Student: The target is DNA-binding protein NP_4416A from Halobacteria: MSGEPTDEDLEELRKKKMEQLKEQGGEGQSEAAEAQRQQAEAQKKAILRKTLTDGARKRLNTVQMSKPQFGEKVEQQIVALAQSGRIQGKIDEEKMKELLQEMKPDSQSFDIKRR

The starting nanobody is: QVQLVESGGGLVQAGGSLRLSCAASRSGVRFIYAGWYRQAPGKQRELVADILVASMTNYADSVKGRFTIARDNAKNTAYLQMNSLKPEDTAVYYCNAIVYGPPIQDLWGQGTQVTVSS

Folding the sequences together gives this model.
């Protein structure tokens, strides 16, 4: 009995096969998904360029490098605020510092030293 | 669930003052945007004032110099100080806020009536 694959073994093989094709970049699915991803990123970058000064963008990038999940949330929220017309003018570096402080999660959940 | 609760409305004589408050119903959330809107009978709702950060406030022309928006994130509350009130300020005032306290939510209050008598 242990010498033959079970339904669970076949499912695991299919899962590994799927991961292998994903790593090889399955041509049809990967091309469509990549094109959509690139378009979404271009739109986000265009909005951010209109909304942030260079100093603000540099500060956000620094946060994204050290705290990627938090940085992504801040970025997405800025895009949403801009698209809804809630941002008047540009966010400069000082306004970005304030915004990052306002959007920090509870200190316990964000303290990486206590993981 | 987080809800916004407005308070501070009421009846006031022209030239008087009111302070509206908009409080989140749960502690542990942070306001990242707050705005006050108003709607008079038969009119469209209009933005009165909003605040993203302390240095990024915006006011309708009709209220500049008379109204001041502020936020106190320690108290999870946004305020609208309304001075030199006029009869044309009579409306239902609504708080809109985007709060962060997982998840991020775009919330509206139920409204508070402000009536300015001449």
């Amino acid at each position: 009995m242990s010498g033959e694959p079970t339904d669970e073994d076949l499912e695991e093989l299919r899962k590994k096969k799927m991961e292998q094709l994903k790593e090889q970049g399955g041509e049809g699915q990967s091309e469509a998904a990549e094109a959509q991803r690139q378009q979404a990123e271009a739109q986000k970058k265009a909005i951010l360029r209109k909304t942030l000064t260079d100093g603000a963008r540099k500060r956000l990038n620094t946060v994204q490098m050290s705290k990627p999940q938090f940085g992504e949330k801040v970025e997405q929220q800025i895009v949403a605020l801009a698209q809804s017309g809630r941002i008047q003018g540009k966010i400069d570096e000082e306004k970005m510092k304030e915004l990052l402080q306002e959007m920090k999660p509870d200190s316990q959940s964000f303290d990486i030293k206590r993981r | 669930q987080v809800q916004l609760v407005e308070s501070g409305g009421g009846l006031v004589q022209a030239g008087g003052s009111l302070r509206l408050s908009c409080a989140a119903s749960r502690s542990g959330v942070r306001f990242i945007y707050a705005g006050w809107y108003r709607q008079a009978p038969g009119k469209q709702r209009e933005l009165v004032a909003d605040i993203l950060v302390a240095s990024m406030t915006n006011y309708a022309d009709s209220v500049k110099g008379r109204f001041t928006i502020a936020r106190d994130n320690a108290k999870n509350t946004a305020y609208l100080q309304m001075n030199s009130l006029k009869p044309e300020d009579t409306a239902v005032y609504y708080c809109n806020a985007i709060v962060y306290g997982p998840p991020i939510q775009d919330l509206w209050g139920q409204g508070t009536q402000v009536t300015v008598s001449s």

All structures and binding effects here are computed estimates that only experiments could confirm. For the first step, is the binder weaker or stronger with Gly28Lys?

Tutor: Neither, by prediction, so the starting design remains our reference, the best so far. In CDR1, glycine grazes target Asp106, while lysine sits near target Arg115, a like charge that offers no attraction.

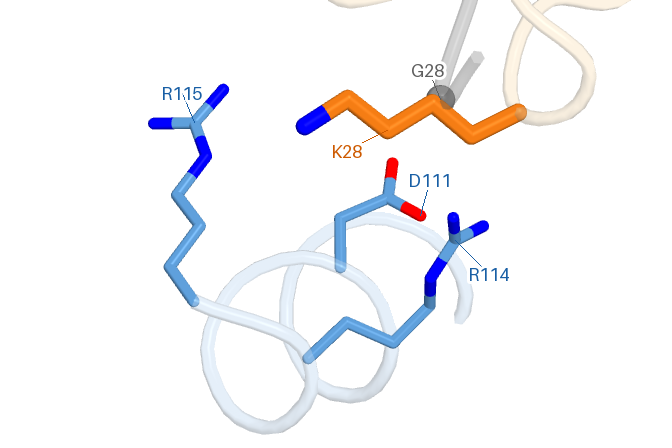
Gly28Lys, with the old residue in gray, the new in orange, and target Asp111, Arg114 and Arg115 in blue. In every panel, a dashed line is a polar contact in that particular model; only those that persist from model to model count as bonds in the text.

Student: How does Ile98Asn stack up against the reference?

Tutor: Behind it on predicted binding. This CDR3 isoleucine rests against target Leu81 and Arg86. Asparagine keeps only the Leu81 contact, and its polar amide probably suits that greasy neighbor poorly.

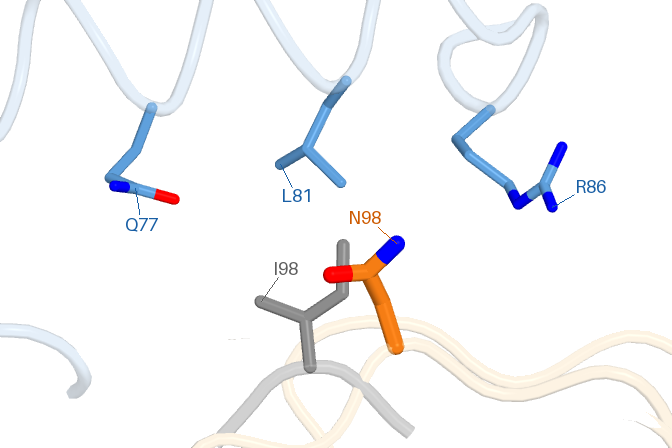
Ile98Asn with target Gln77, Leu81 and Arg86.

Student: Would Ala54Pro bind better or worse than the reference?

Tutor: Better, as modelled, and it becomes the reference. Alanine's backbone hydrogen bond to target Glu98 goes, and proline only brushes Glu98 and Glu102. The pose shifts, bringing binder Ile32 against target Leu81 and binder Ile104 against target Ala80, while binder Tyr100 moves from target Met103 to Gln77. Proline may stiffen CDR2 in a useful shape.

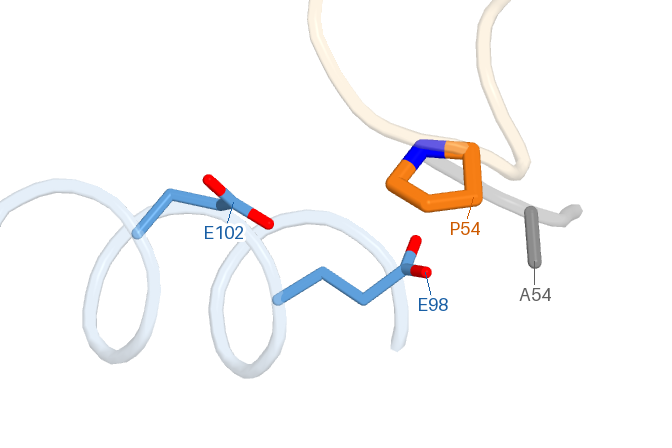
Ala54Pro with target Glu98 and Glu102.

Student: Weaker or stronger with Asn58Gly+Ile98Ala+Pro102Asp+Ile104Pro?

Tutor: Predicted weaker. Gly58 and Ala98 hardly reach target Gln88 and Leu81, respectively, where the larger originals made good contact. Asp102 newly meets target Lys73, while Pro104 keeps target Gln77 but loses Ala80. Lost packing may outweigh the gains, though no single change can be blamed.

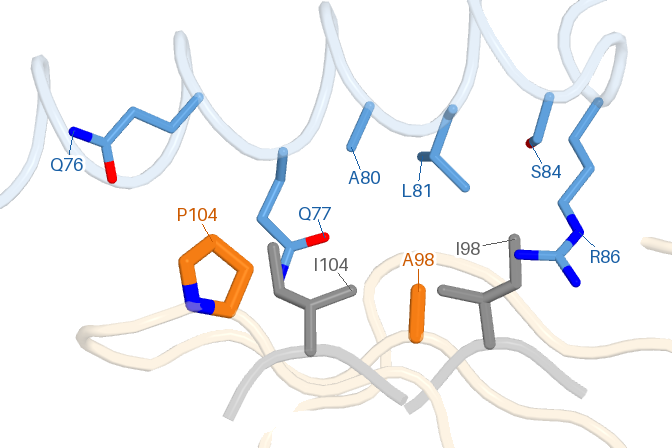
Ile104Pro and Ile98Ala with target Gln77, Ala80, Leu81 and Arg86.

Student: How does Gln105Tyr compare with the reference?

Tutor: Far behind it in the predictions. Neither side chain at this CDR3 position touches the target consistently, so the contacts don't explain the drop.

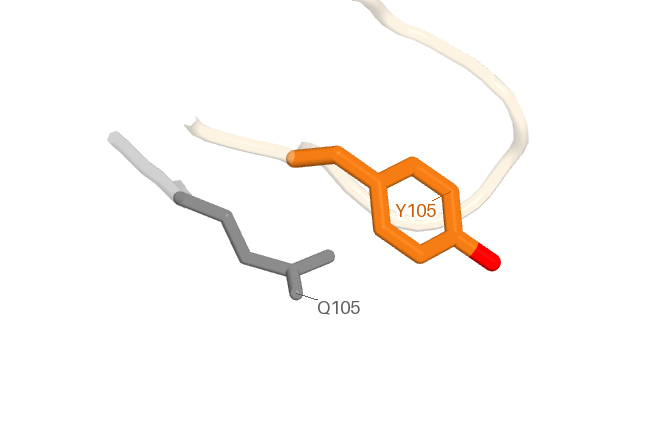
Gln105Tyr, with no target residue close enough to draw.

Student: Would Tyr100Lys bind better or worse?

Tutor: It is expected to bind worse. The CDR3 tyrosine lies against target Gln77, whereas lysine hydrogen-bonds to the target's Lys104 backbone and touches its Pro105. The pose shifts and binder Ile32 leaves target Gln77 and Leu81, perhaps costing more than the new bond returns.

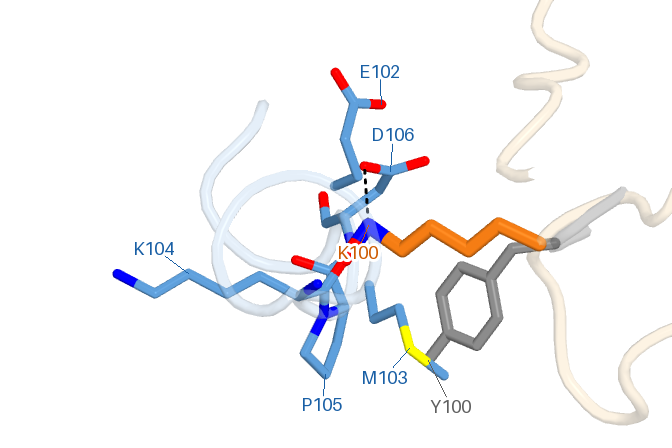
Tyr100Lys with target Met103, Lys104 and Pro105, the old binder laid onto the new pose.

Student: Is binding weaker or stronger with Val53Gly?

Tutor: Much weaker, as computed. In CDR2, valine nestles against target Glu98, Leu99 and Glu102, while glycine only skims the latter two. The binder shifts, and its Ile32 and Tyr100 lose target Gln77. With this set of neighbors, valine seems to help seat the binder.

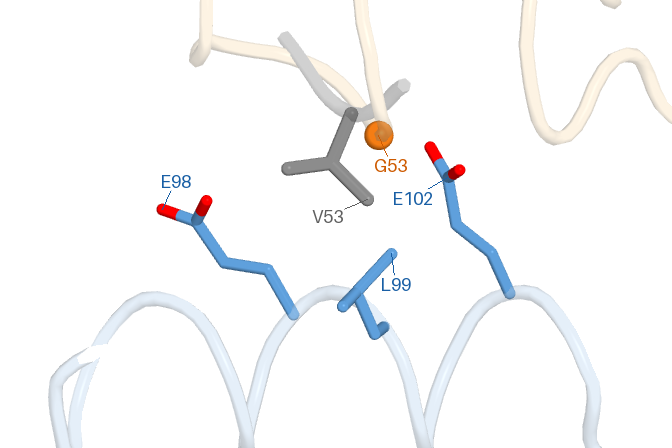
Val53Gly with target Glu98, Leu99 and Glu102.

Student: Where does Arg30Asn+Asn96Tyr+Gly101Ala+Pro102Asp stand against the reference?

Tutor: Far behind, by prediction, with no reliable bound arrangement. In the reference, binder Arg30 hydrogen-bonds to the backbone of target Glu102, and binder Asn96 to target Arg86; the other two positions make no steady contact. Disrupting those bonds is a plausible cause.

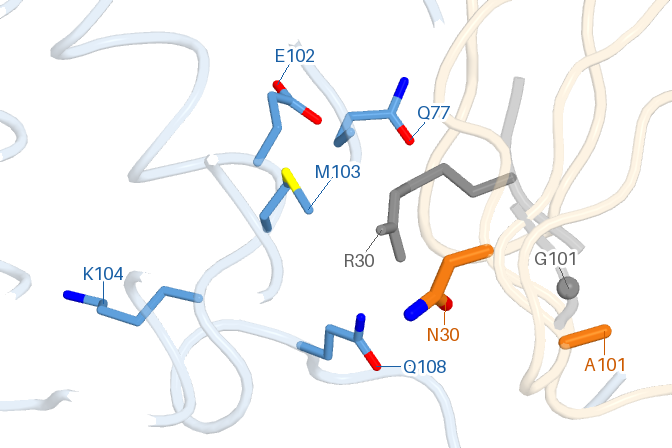
Arg30Asn and Gly101Ala with target Gln77, Glu102 and Met103.

Student: Would Arg30Ser+Tyr33Leu+Leu52Tyr+Gly101Pro bind better or worse?

Tutor: Far worse, the predictions say, and its placement is too uncertain to read contacts from. It removes the arginine that bonds to target Glu102 and the ring that covers target Leu81 and Arg86, while adding bulk at binder position 52 nearby. Any of these, or the proline, could contribute.

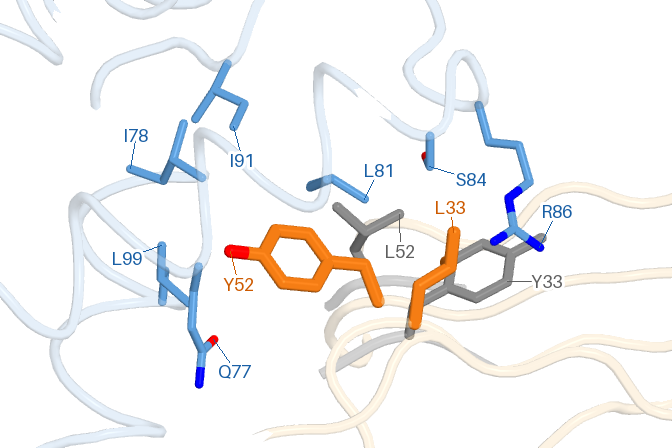
Leu52Tyr and Tyr33Leu with target Leu81, Arg86, Ile91 and Leu99.

Student: Weaker or stronger with Arg30His+Ile32Arg+Pro54Arg+Ser55Tyr?

Tutor: Neither, as modelled, so the reference stays. His30 gives up target Glu102 and Met103, but Arg32 picks up Met103 and hydrogen-bonds to target Gln77. At target Glu98, Arg54 restores a backbone hydrogen bond, while Tyr55 trades serine's bond for packing. Gains and losses may cancel.

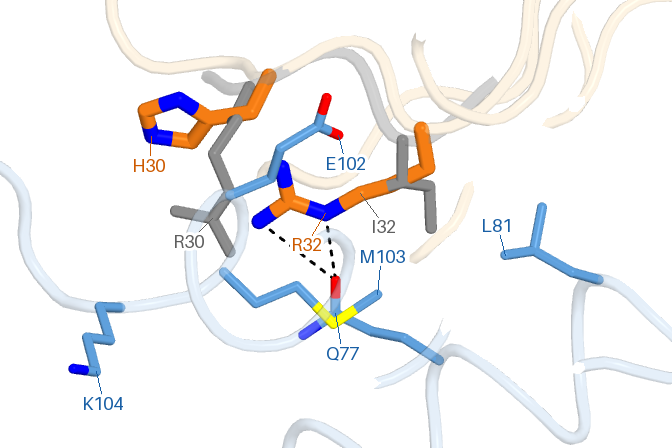
Ile32Arg and Arg30His with target Gln77, Leu81, Glu102 and Met103.

Student: How does Leu52Thr+Ser55Thr+Met56Thr+Asp106Gln stack up?

Tutor: Behind the reference in computed binding. Thr52 settles against target Arg86, and Thr55 keeps the bond to target Glu98. But Thr56 loses most of methionine's contact with target Ile91 and Lys95, and Gln106 replaces a salt bridge to Arg86 with a hydrogen bond. Less nonpolar contact and less charge pairing could both matter.

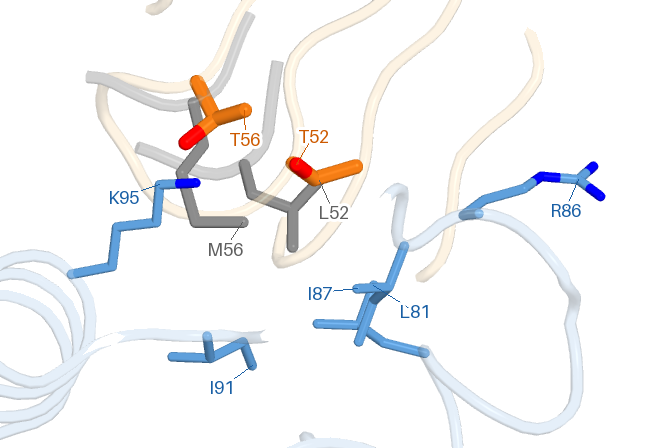
Leu52Thr and Met56Thr with target Arg86, Ile91 and Lys95.

Student: Would Tyr33Thr bind better or worse than the reference?

Tutor: Far worse, by prediction, and no dependable placement emerges. This CDR1 tyrosine lies against target Leu81 and Arg86. A broad aromatic ring suits both leucine and arginine, and threonine is probably too small to substitute.

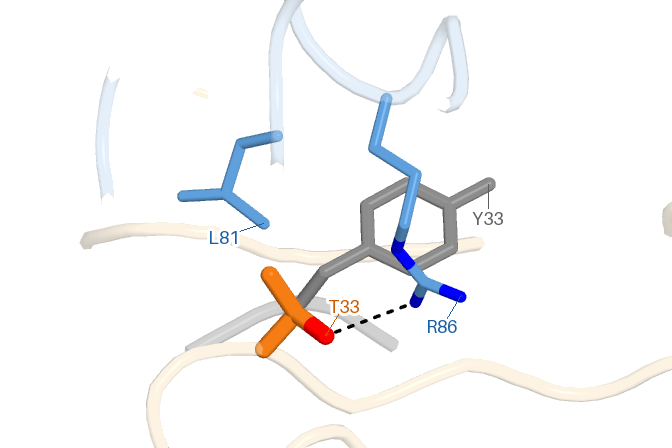
Tyr33Thr with target Leu81 and Arg86.

Student: Weaker or stronger with Val53Gly+Asn58Ser+Pro103Asp+Ile104Thr?

Tutor: Predicted stronger, so these changes join Pro54 in the new reference. Thr104 hydrogen-bonds to target Gln77, where isoleucine only packed. Ser58 keeps target Gln88, Asp103 has no steady partner, and Gly53 again sheds valine's packing. The pose shifts, with binder Asp50 bonding to target Gln88 and binder Leu52 settling against target Ile91 and Leu99. Val53Gly alone fares badly, so its effect appears to depend on its companions, none of which can take sole credit.

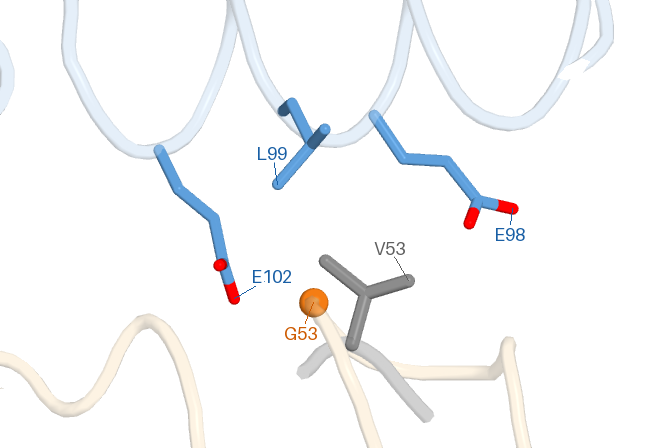
Val53Gly with target Glu98, Leu99 and Glu102.

Student: How does Tyr33Leu+Gly53Arg+Ile98Val+Asp106Tyr compare with this reference?

Tutor: Far behind in the predictions, without a trustworthy pose. Binder Tyr33, Ile98 and Asp106 all meet target Arg86 in the reference, so losing both ring and salt bridge may undo that cluster. Arginine could also crowd the spot glycine occupied.

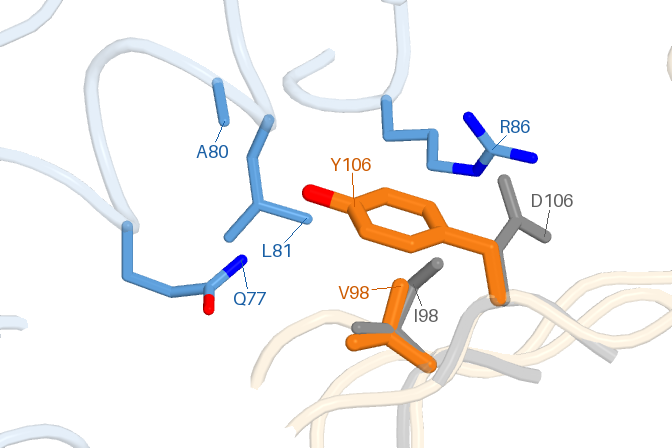
Asp106Tyr and Ile98Val with target Leu81 and Arg86, the variant laid onto the earlier design's pose.

Student: Would Arg30His+Gly53Asp+Gly101Ala+Pro102Ser bind better or worse?

Tutor: Much worse, as modelled. The binder sits differently, and none of the new residues holds a contact. Arg30's bonds to the backbone of target Glu102 and Ser107 disappear, and that glutamate may repel binder Asp53.

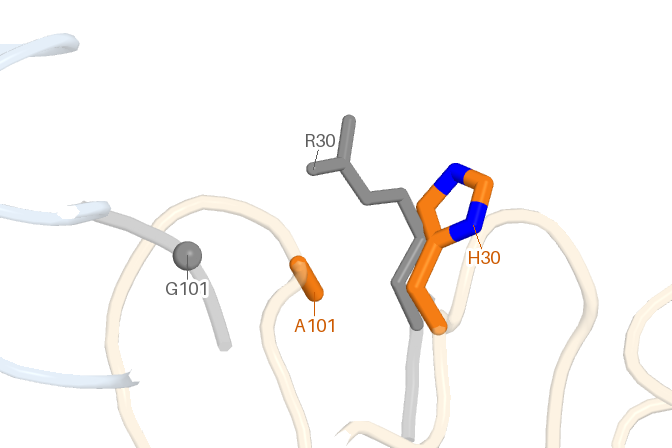
Arg30His and Gly101Ala, the old binder laid onto the new pose, with no target residue close enough to draw.

Student: Weaker or stronger with Asp50Glu+Tyr100Arg+Thr104Pro+Asp106Pro?

Tutor: Weaker, by prediction. Glu50 keeps the bond to target Gln88, and Arg100 gains a salt bridge to target Glu102. However, the prolines remove Thr104's bond to target Gln77 and Asp106's salt bridge to target Arg86. The pose shifts, pulling binder Leu52 and Met56 off target Ile91, and the gains apparently cannot compensate.

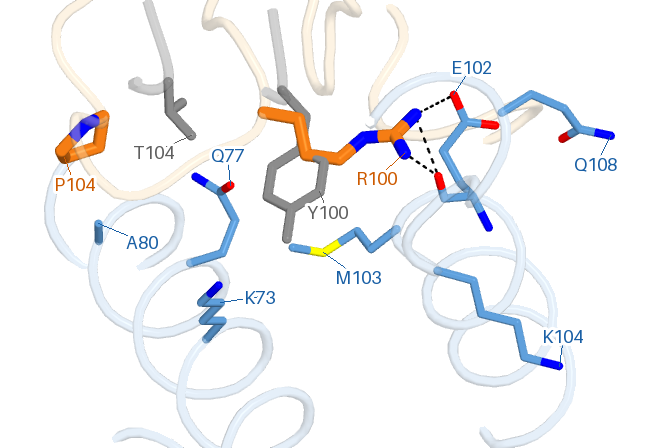
Tyr100Arg and Thr104Pro with target Gln77, Ala80, Glu102 and Met103.

Student: How does Gln105Tyr stack up against the present reference?

Tutor: Behind it in expected binding. Neither residue has a steady target partner. Binder Tyr100 loses target Met103, hinting at an indirect effect on CDR3, but the cause is unclear.

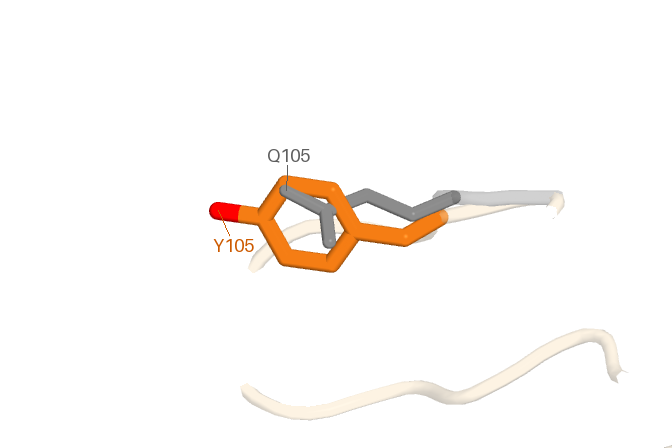
Gln105Tyr, with no target residue near enough to show.

Student: Would Arg30Lys+Phe31Ile+Gly53Ala+Ser58Glu bind better or worse?

Tutor: Far worse, as computed. Lys30 swaps arginine's partners for the target's Lys104 backbone and a salt bridge with target Asp106. Ile31 loses a faint touch on target Glu102, and Ala53 meets target Glu98. Glu58 stays against target Gln88, but binder Asp50 loses its bond there, and binder Leu52 leaves target Ile91. The displaced contacts may be worth more than the new ones.

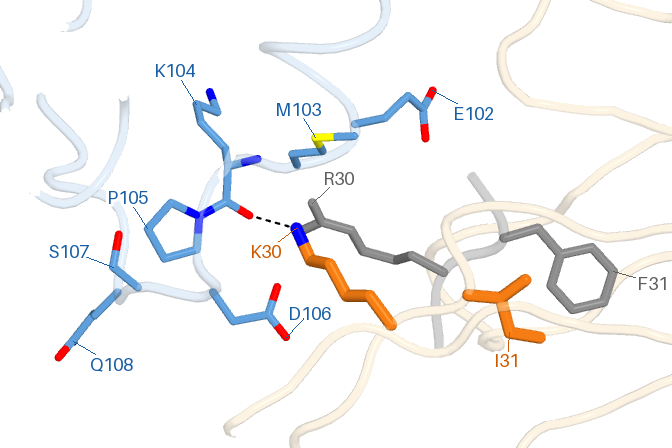
Arg30Lys and Phe31Ile with target Glu102, Lys104, Asp106 and Ser107.

Student: Weaker or stronger with Ile98Val?

Tutor: Neither, by prediction, so isoleucine stays. Valine keeps the contacts with target Leu81 and Arg86, suggesting that a slightly smaller branched, nonpolar side chain is enough.

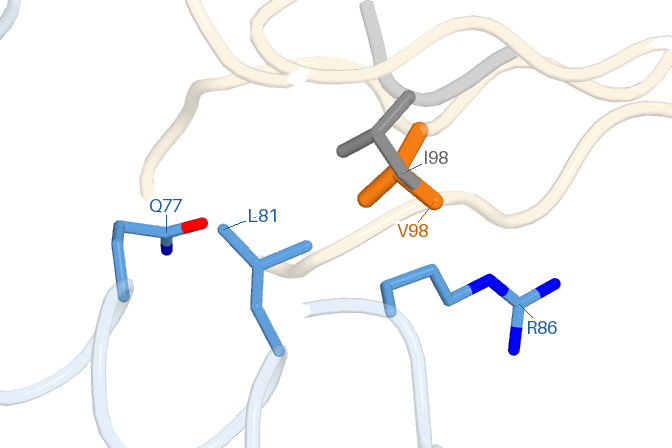
Ile98Val with target Gln77, Leu81 and Arg86.

Student: Which design comes out best overall?

Tutor: The one carrying Val53Gly+Ala54Pro+Asn58Ser+Pro103Asp+Ile104Thr. It is predicted to bind far better than the start, with moderate confidence in its interface: QVQLVESGGGLVQAGGSLRLSCAASRSGVRFIYAGWYRQAPGKQRELVADILGPSMTSYADSVKGRFTIARDNAKNTAYLQMNSLKPEDTAVYYCNAIVYGPDTQDLWGQGTQVTVSS

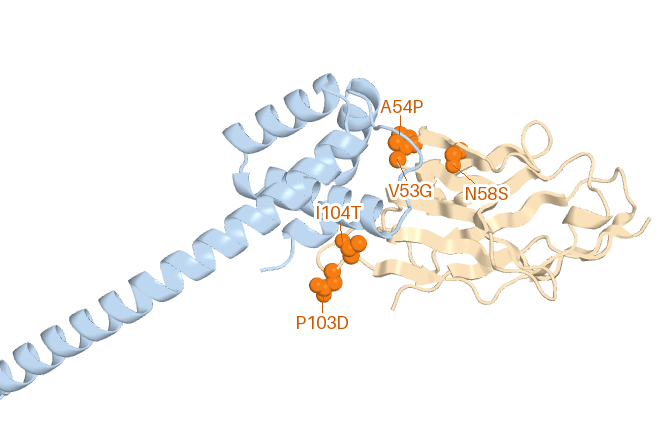
The final complex, with the target in pale blue, the binder in pale orange and side chains that differ from the start as orange spheres.

Student: What does this target want from a binder?

Tutor: The predictions favor surrounding target Leu81 and Arg86 with an aromatic ring at binder position 33 and a branched nonpolar residue at 98, while binder Asn96 and Asp106 give the arginine a hydrogen bond and a salt bridge. They also favor proline at binder position 54.

With less certainty, since those changes come in groups, they favor nonpolar Leu52 and Met56 against target Ile91, Arg30 reaching the target backbone, and the small polar Thr104, Asp50 and Ser55 bonding to target Gln77, Gln88 and Glu98, respectively.

In the binder, they argue against shrinking Tyr33, asparagine at 98, lysine at 100, tyrosine at 105, and glycine at 53 without its accompanying changes. Nor do they reward a new salt bridge that comes at the expense of the packing around target Ile91.